The target is a DciA family protein from Streptomycetaceae.

Target sequence: MSLRTPEWFAPLDRWWLPAVGQDLARNVTPLGLDGQDRLHLTCSTRVWQIQTRLLEQPLTTRVNRCTPQTVAGIVAHVAGQR

Starting binder: MKSEEREEKIEEYKKEIKELLKEIKNIEPGSASDSLDELEELEESMDVEELKELIKILKIFKKFYKDDN

In silico complex, binder last:
């Protein structure tokens, strides 16, 4: 898969940390946007991946409050998987 | 951790997880349906530390829903 990182994406401390908080941000890291503008995330464990899927709607809402581009949704991966 | 103590913690954590999931479902009923089924399967294979982490995550999740509603 091919992910994009627009200019606003790089400073995670400006949008990601305020959107989701420090505890979640330590375990879930944004990777980029896909061709459908979904935000791809890598999660430290399978437990975090499942819960990030549960959090999709509130995560998308919170991210969209903090980003200049609207993301359409979330795709959660476990670290070490493709 | 002794076998009896471990089993007591597992049961205690599973009970707390079930209550947290009920609370989340009551706040936003349509948001967790398929993920609840996956969670129930995963929960059966989790050790004490994984269950403890799941509780922490579910509390974050509940707070997100409450803040947004």
């Amino acid at each position: 898969m091919s992910l994009r990182t627009p200019e606003w994406f790089a400073p995670l401390d400006r949008w990601w940390l305020p959107a989701v908080g420090q505890d979640l941000a330590r375990n879930v890291t944004p990777l980029g946007l896909d061709g459908q503008d979904r935000l791809h995330l890598t999660c430290s464990t399978r437990v975090w991946q499942i819960q990030t899927r549960l959090l999709e709607q509130p995560l998308t809402t919170r991210v969209n409050r903090c980003t200049p581009q609207t993301v359409a949704g979330i795709v959660a991966h476990v670290a070490g998987q493709r | 951790m002794k076998s009896e103590e471990r089993e007591e913690k597992i049961e205690e954590y599973k009970k707390e997880i079930k209550e947290l999931l009920k609370e989340i479902k009551n706040i936003e009923p349509g948001s967790a349906s398929d993920s609840l089924d996956e969670l129930e399967e995963l929960e059966e294979s989790m050790d004490v530390e994984e269950l403890k982490e799941l509780i922490k995550i579910l509390k974050i999740f509940k707070k997100f829903y409450k803040d947004d509603n």

All structures and binding changes here come from a computational model that predicted and scored the interfaces; none was measured.

## Trial 1: E28Y, L58R, F61E

In the starting binder, the first template, F61 on helix 3 lay against target L55, nearby L58 grazed target Q51, and loop residue E28 had no steady partner. With E28Y, L58R and F61E, the design was inferior by the score. E61 kept the L55 contact and hydrogen-bonded to target Q51, while Y28 and R58 only brushed the target. A carboxylate beside a leucine was probably costly, though the edits were not separated.

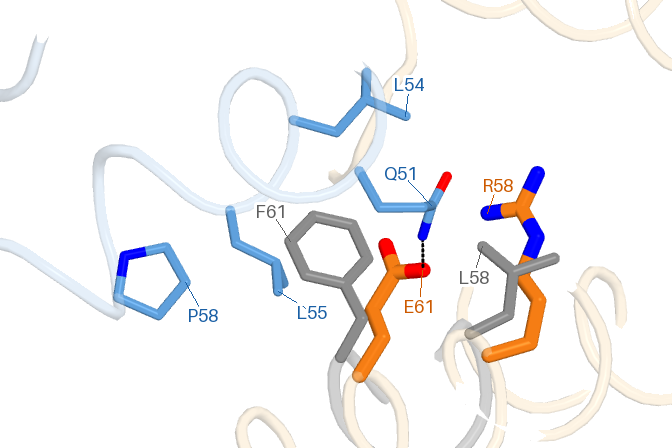
F61E and L58R near target Q51, L54, L55 and P58, with old side chains gray, new ones orange and target residues blue. Dashes in these pictures mark polar contacts in a single prediction; a bond that most other predictions lack is treated as absent in the text.

## Trial 2: F61Y

F61Y added a hydroxyl to the binder ring resting on target L55. This was predicted to weaken binding. The tyrosine still met L55, so the contacts offered no explanation; perhaps the hydroxyl lost water there without finding a partner.

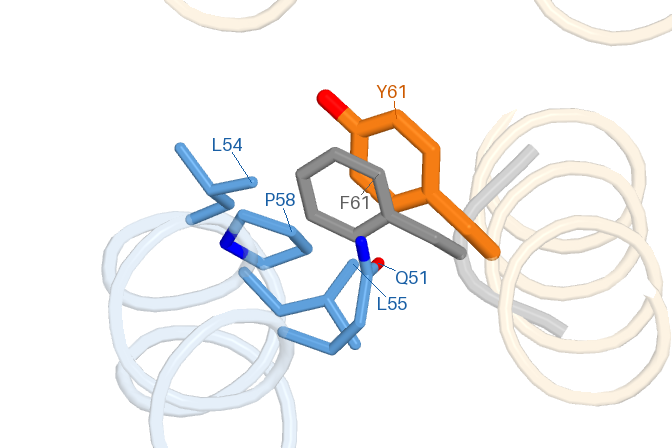
F61Y beside target Q51, L54, L55 and P58.

## Trial 3: M46A

Binder M46, in the loop between helices 2 and 3, leaned on target V47. Trimming it with M46A left the design inferior to the template by the score. Alanine made no lasting contact. Binder E38 and L39 picked up target I50, and I57 gained a backbone hydrogen bond to target Q51, but these apparently did not replace the methionine's nonpolar bulk.

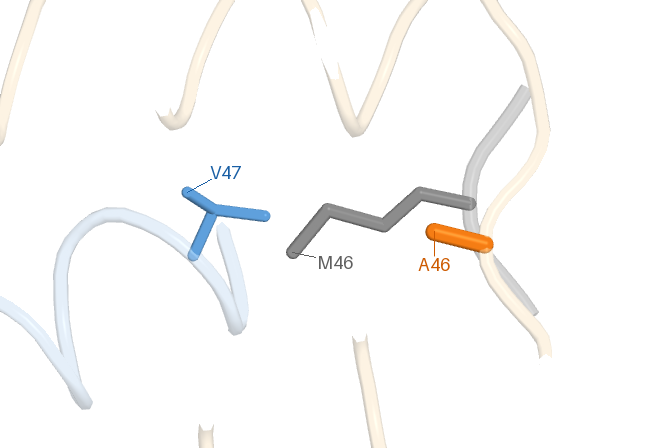
M46A next to target V47.

## Trial 4: L42M

L42M put an unbranched side chain on binder helix 2, where leucine had touched target I50. Binding was predicted to weaken. Methionine also reached I50, but far away, binder D68 lost its salt bridges to target R62 and R65. The more flexible side chain may have seated the binder differently.

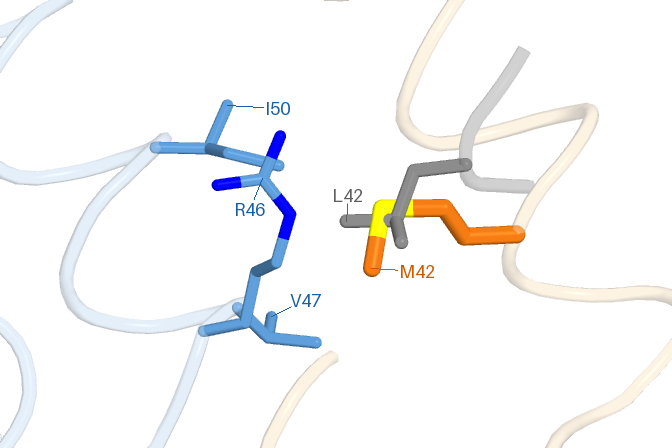
L42M with target R46, V47 and I50.

## Trial 5: E50N, F61M, D67N

Along binder helix 3, E50 sat against target V47, F61 against target L55, and D67 formed a salt bridge with target R62. The combination of E50N, F61M and D67N proved inferior by the score. The binder could not be placed reliably, leaving no new contacts to read. Removing two negative charges may have reduced attraction to this arginine-rich site.

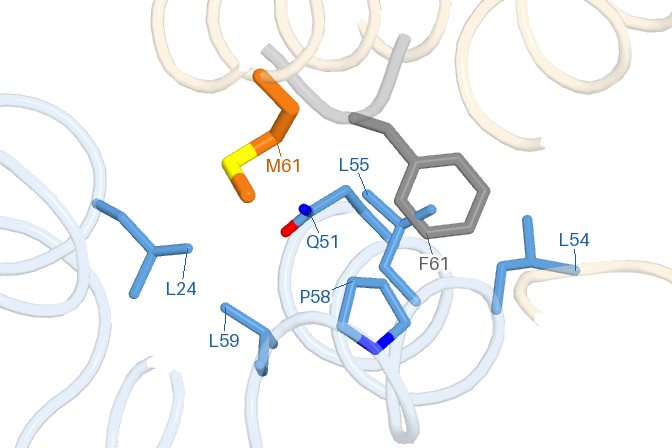
F61M among target L24, Q51, L55 and L59.

## Trial 6: L54Y, F61I, F64V

L54Y, F61I and F64V reshaped the nonpolar face of helix 3. Binder L54 had touched target V47 and Q51, F61 target L55, and F64 target V20, L24 and R62. Together the edits were predicted to weaken binding. Y54 added a hydrogen bond to Q51, and I61 met Q51 and L55. V64 gained a backbone hydrogen bond to R62 but lost L24. A valine too small or a tyrosine too large could each have been responsible.

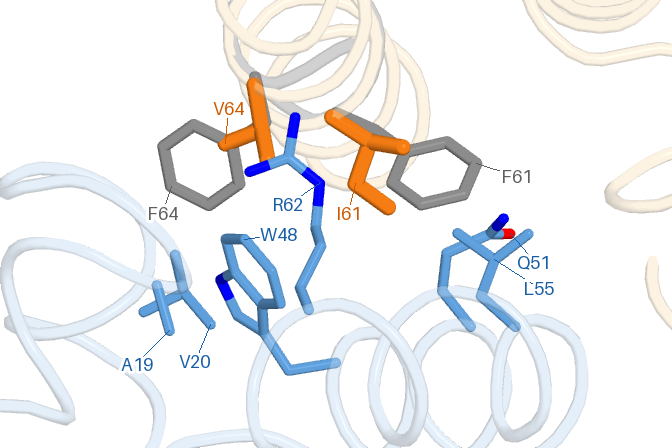
F64V and F61I near target V20, Q51, L55 and R62, with the old binder laid onto the new pose.

## Trial 7: E38R

E38R reversed the charge of a binder helix 2 residue that had paired with target R53. By the score, the variant was about level with the template, and the edit was not kept. R38 settled against target L54, while binder M46 slipped off target V47. Either the salt bridge was worth little, as exposed ones often are, or the new packing offset its loss.

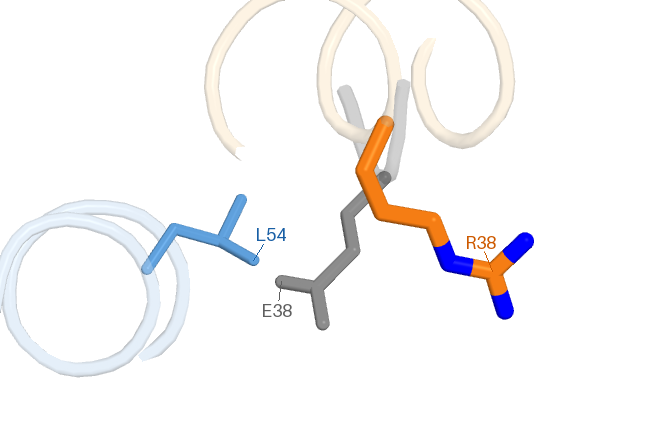
E38R beside target L54, with the old binder superposed on the new pose.

## Trial 8: E28V, E53A, I57A

Binder I57, midway along helix 3, nestled among target V47, W48 and Q51; E53 skimmed W48, and E28 had no regular contact. E28V, E53A and I57A gave a design that was inferior by the score. A57 retained only W48, and neither V28 nor A53 engaged the target. Lost packing at 57 seemed the likeliest cause, despite gains on helix 2 that included a salt bridge from binder E38 to target R46.

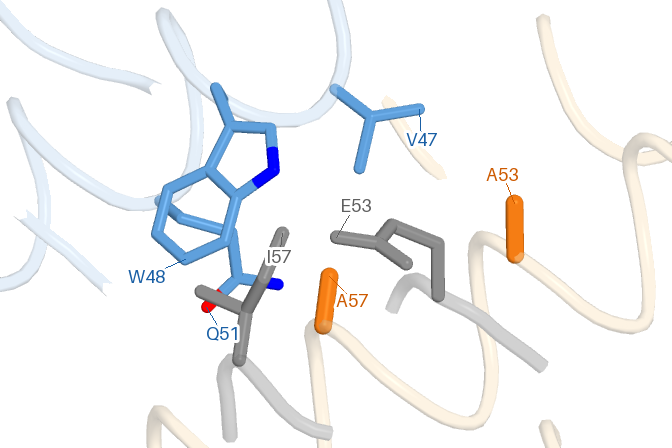
I57A and E53A with target V47, W48 and Q51.

## Trial 9: L42I

L42I moved the branch point of the binder side chain lying on target I50. The edit was predicted to strengthen binding and was carried into the template. Isoleucine had the same partner, so the contacts alone did not explain the gain. Branching near the backbone may have offered I50 a stiffer, better-fitting surface than leucine or methionine did.

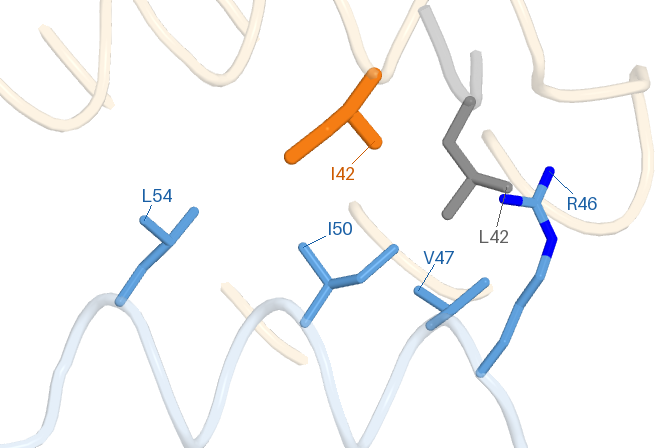
L42I near target R46, V47, I50 and L54.

## Trial 10: E28S, M46L, F61H

In the new template, binder F61 touched target L24, L55 and L59, M46 rested on target V47, and E28 remained free. E28S, M46L and F61H made the design far inferior by the score. L46 held V47, but the binder shifted, and its E50 lost target R46 and V47. H61 hydrogen-bonded to target Q51 and met target L54 and L55, leaving L24 and L59. A polar ring probably suited that leucine cluster poorly, although it was not tested alone.

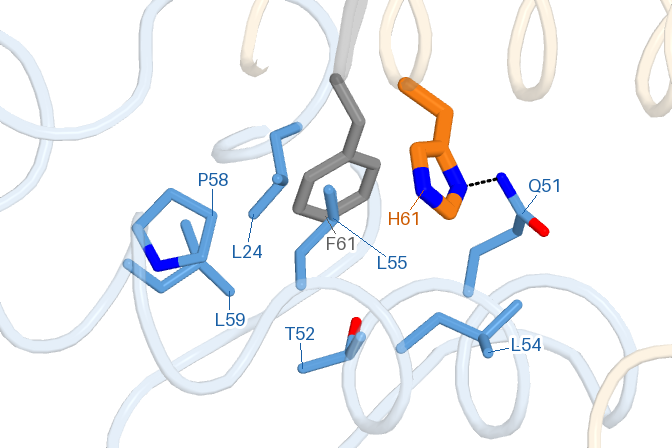
F61H amid target L24, Q51, L54, L55 and L59.

## Trial 11: E28S, E50D, Y65D

E28S, at the unengaged loop position, came here with E50D and Y65D. Binder E50 had paired with target R46 and lain on target V47, while Y65, late in helix 3, covered target L55 and P58. The prediction was that binding would weaken. D50 lost the salt bridge and scarcely reached V47, D65 held nothing steadily, and S28 only grazed the target. Shorter reach at 50 and the missing ring at 65 plausibly outweighed new packing of binder I24 and I27 on L55.

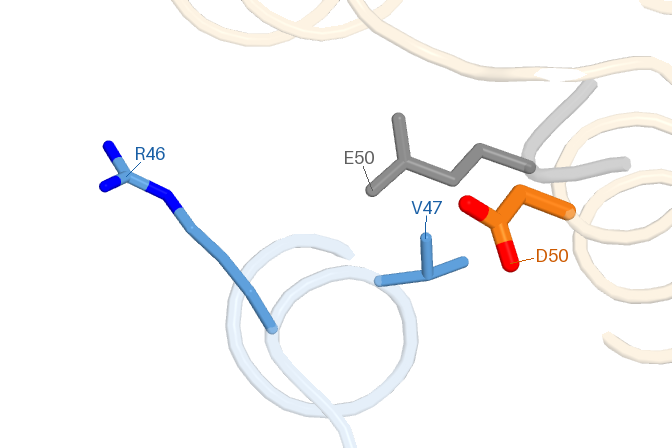
E50D beside target R46 and V47.

## Trial 12: I57V, F64Y, D67Q

I57V, F64Y and D67Q all fell on binder helix 3. I57 had contacted target V47, W48 and Q51; F64 target V20, L24, L59 and R62; and D67 had paired with R62. The variant came out inferior by the score. V57 lost V47, and Q67 lost the salt bridge. Y64 left both leucines, lying on target V20 and G21 and hydrogen-bonding to the backbone of target Q22. Polar gains may not have repaid the lost nonpolar packing.

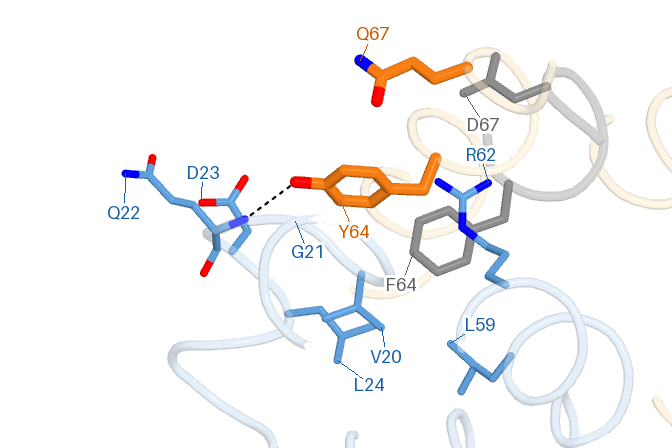
F64Y and D67Q near target V20, G21, Q22, L24 and R62.

## Trial 13: E38D, E50R, F61I

In this template, binder E38 lay on target L54, E50 engaged target R46 and V47, and F61 occupied the target's leucine cluster. E38D, E50R and F61I were predicted to weaken binding greatly. No trustworthy pose emerged. Repulsion between the new R50 and target R46 was a reasonable suspect, but there were no contacts to confirm it.

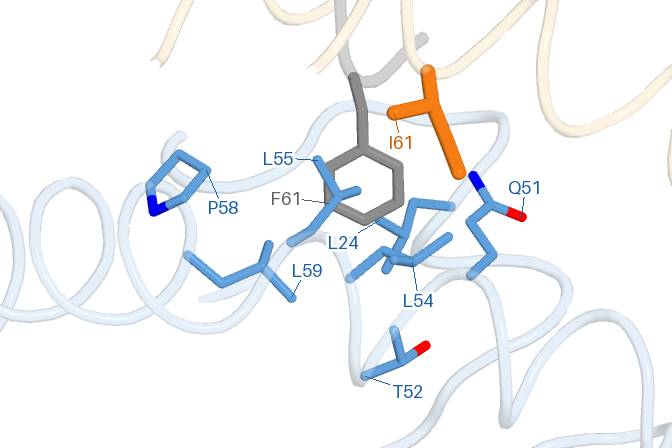
F61I with target L24, L55, P58 and L59.

## Trial 14: E38D, E50R, F64N

E38D and E50R again altered the binder's partners for target L54, R46 and V47, while F64N removed the ring from target V20, L24, L59 and R62. This design was far inferior by the score, and its placement was also uncertain. The shared outcome cast suspicion on the two shared edits, though a small polar residue at 64 could have added its own penalty.

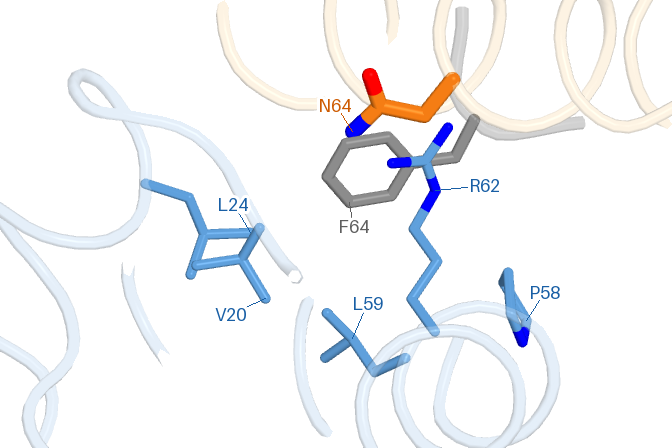
F64N near target V20, L24, L59 and R62, with the variant laid onto the earlier design's pose.

## Trial 15: L39F, F61I, D67E

Binder L39 on helix 2 only brushed target Q51, F61 sat on target L24, L55 and L59, and D67 paired with target R62. With L39F, F61I and D67E, the design was far superior by the score and became the template. F39 lay against target L54, I61 kept L24 and L55, and E67 had no steady partner. The binder shifted, bringing its L21, I24 and E28 onto target L54, L55 and P58 respectively, while its M46 left target V47 and its E53 left target T45.

More bulk at 39 and less at 61 may have let helix 1 settle onto the target. No edit could be credited alone, and F61I had already appeared in two inferior designs.

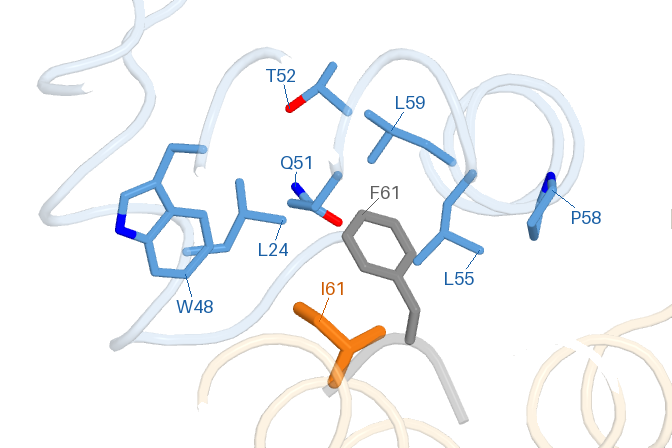
F61I among target L24, W48, Q51, L55 and L59.

## Trial 16: L21I, F64I, N69Q

Binder L21 on helix 1 now touched target L54, F64 spread over target A19, V20, G21 and R62, and terminal N69 skimmed target R62 and R65. L21I, F64I and N69Q were predicted to weaken binding sharply. Both new isoleucines made only glancing contacts, Q69 made no steady one, and binder I61 lost target L24. Isoleucine probably lacked the reach needed at 21, at 64 or at both.

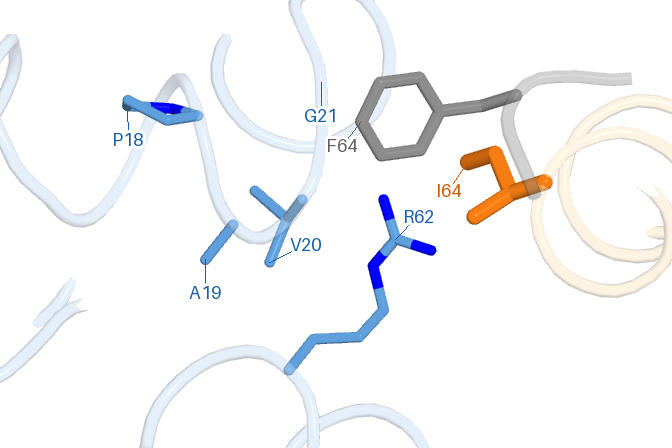
F64I beside target P18, A19, V20, G21 and R62.

## Trial 17: L54Y

L54Y, this time alone, enlarged the binder leucine that lay against target V47 and Q51. By the score, the result was far inferior. Y54 kept both partners and added target I50 and a backbone hydrogen bond to Q51, yet binder L21 came away from target L54. The ring may have acted as a wedge, gaining local contacts while spoiling the wider fit, which would also be consistent with trial 6.

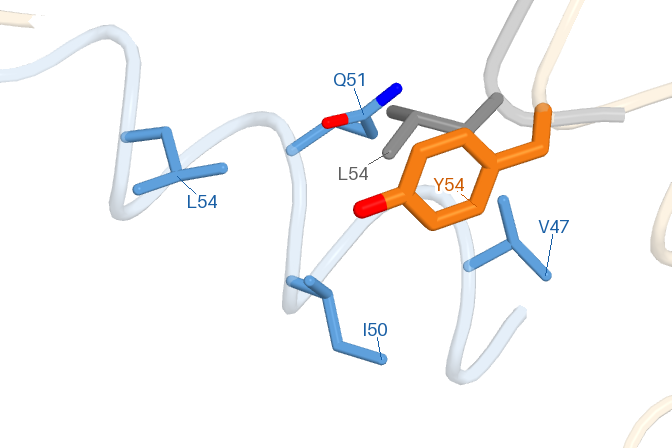
Binder L54Y with target V47, I50, Q51 and L54.

## What the target asks of a binder

The best design came from trial 15. It carried L39F, L42I, F61I and D67E and was far superior to the start by the score.

Final binder: MKSEEREEKIEEYKKEIKELLKEIKNIEPGSASDSLDEFEEIEESMDVEELKELIKILKIIKKFYKEDN

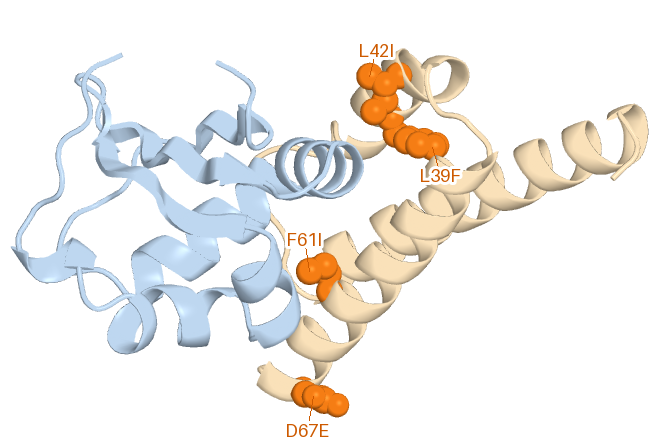
The whole final complex, with the target pale blue, the binder pale orange and side chains that differ from the start as orange spheres.

The predictions favored a closely fitted nonpolar face on binder helix 3: leucine at 54 and isoleucine at 57 against target V47 and Q51, a nonpolar residue at 61 against target L24 and L55, phenylalanine at 64 over target A19 to G21, and tyrosine at 65 on target P58. On helix 2 they favored isoleucine at 42 against target I50, with methionine kept at nearby 46. Phenylalanine at 39, in company with isoleucine at 61, joined binder L21 on target L54.

Around this core, the favored design paired acids with the target's arginines: binder E50 with R46, E28 with R62 and R65, D68 with R62, and E38 with R53. Salt bridges from binder positions 38 and 67 appeared dispensable.

The predictions disfavored polar groups at binder 61, tyrosine at 54, methionine at 42 and alanine at 46. On the less certain evidence of combined edits, they also argued against shrinking I57 or replacing L21, E50, F64 or Y65 in the binder.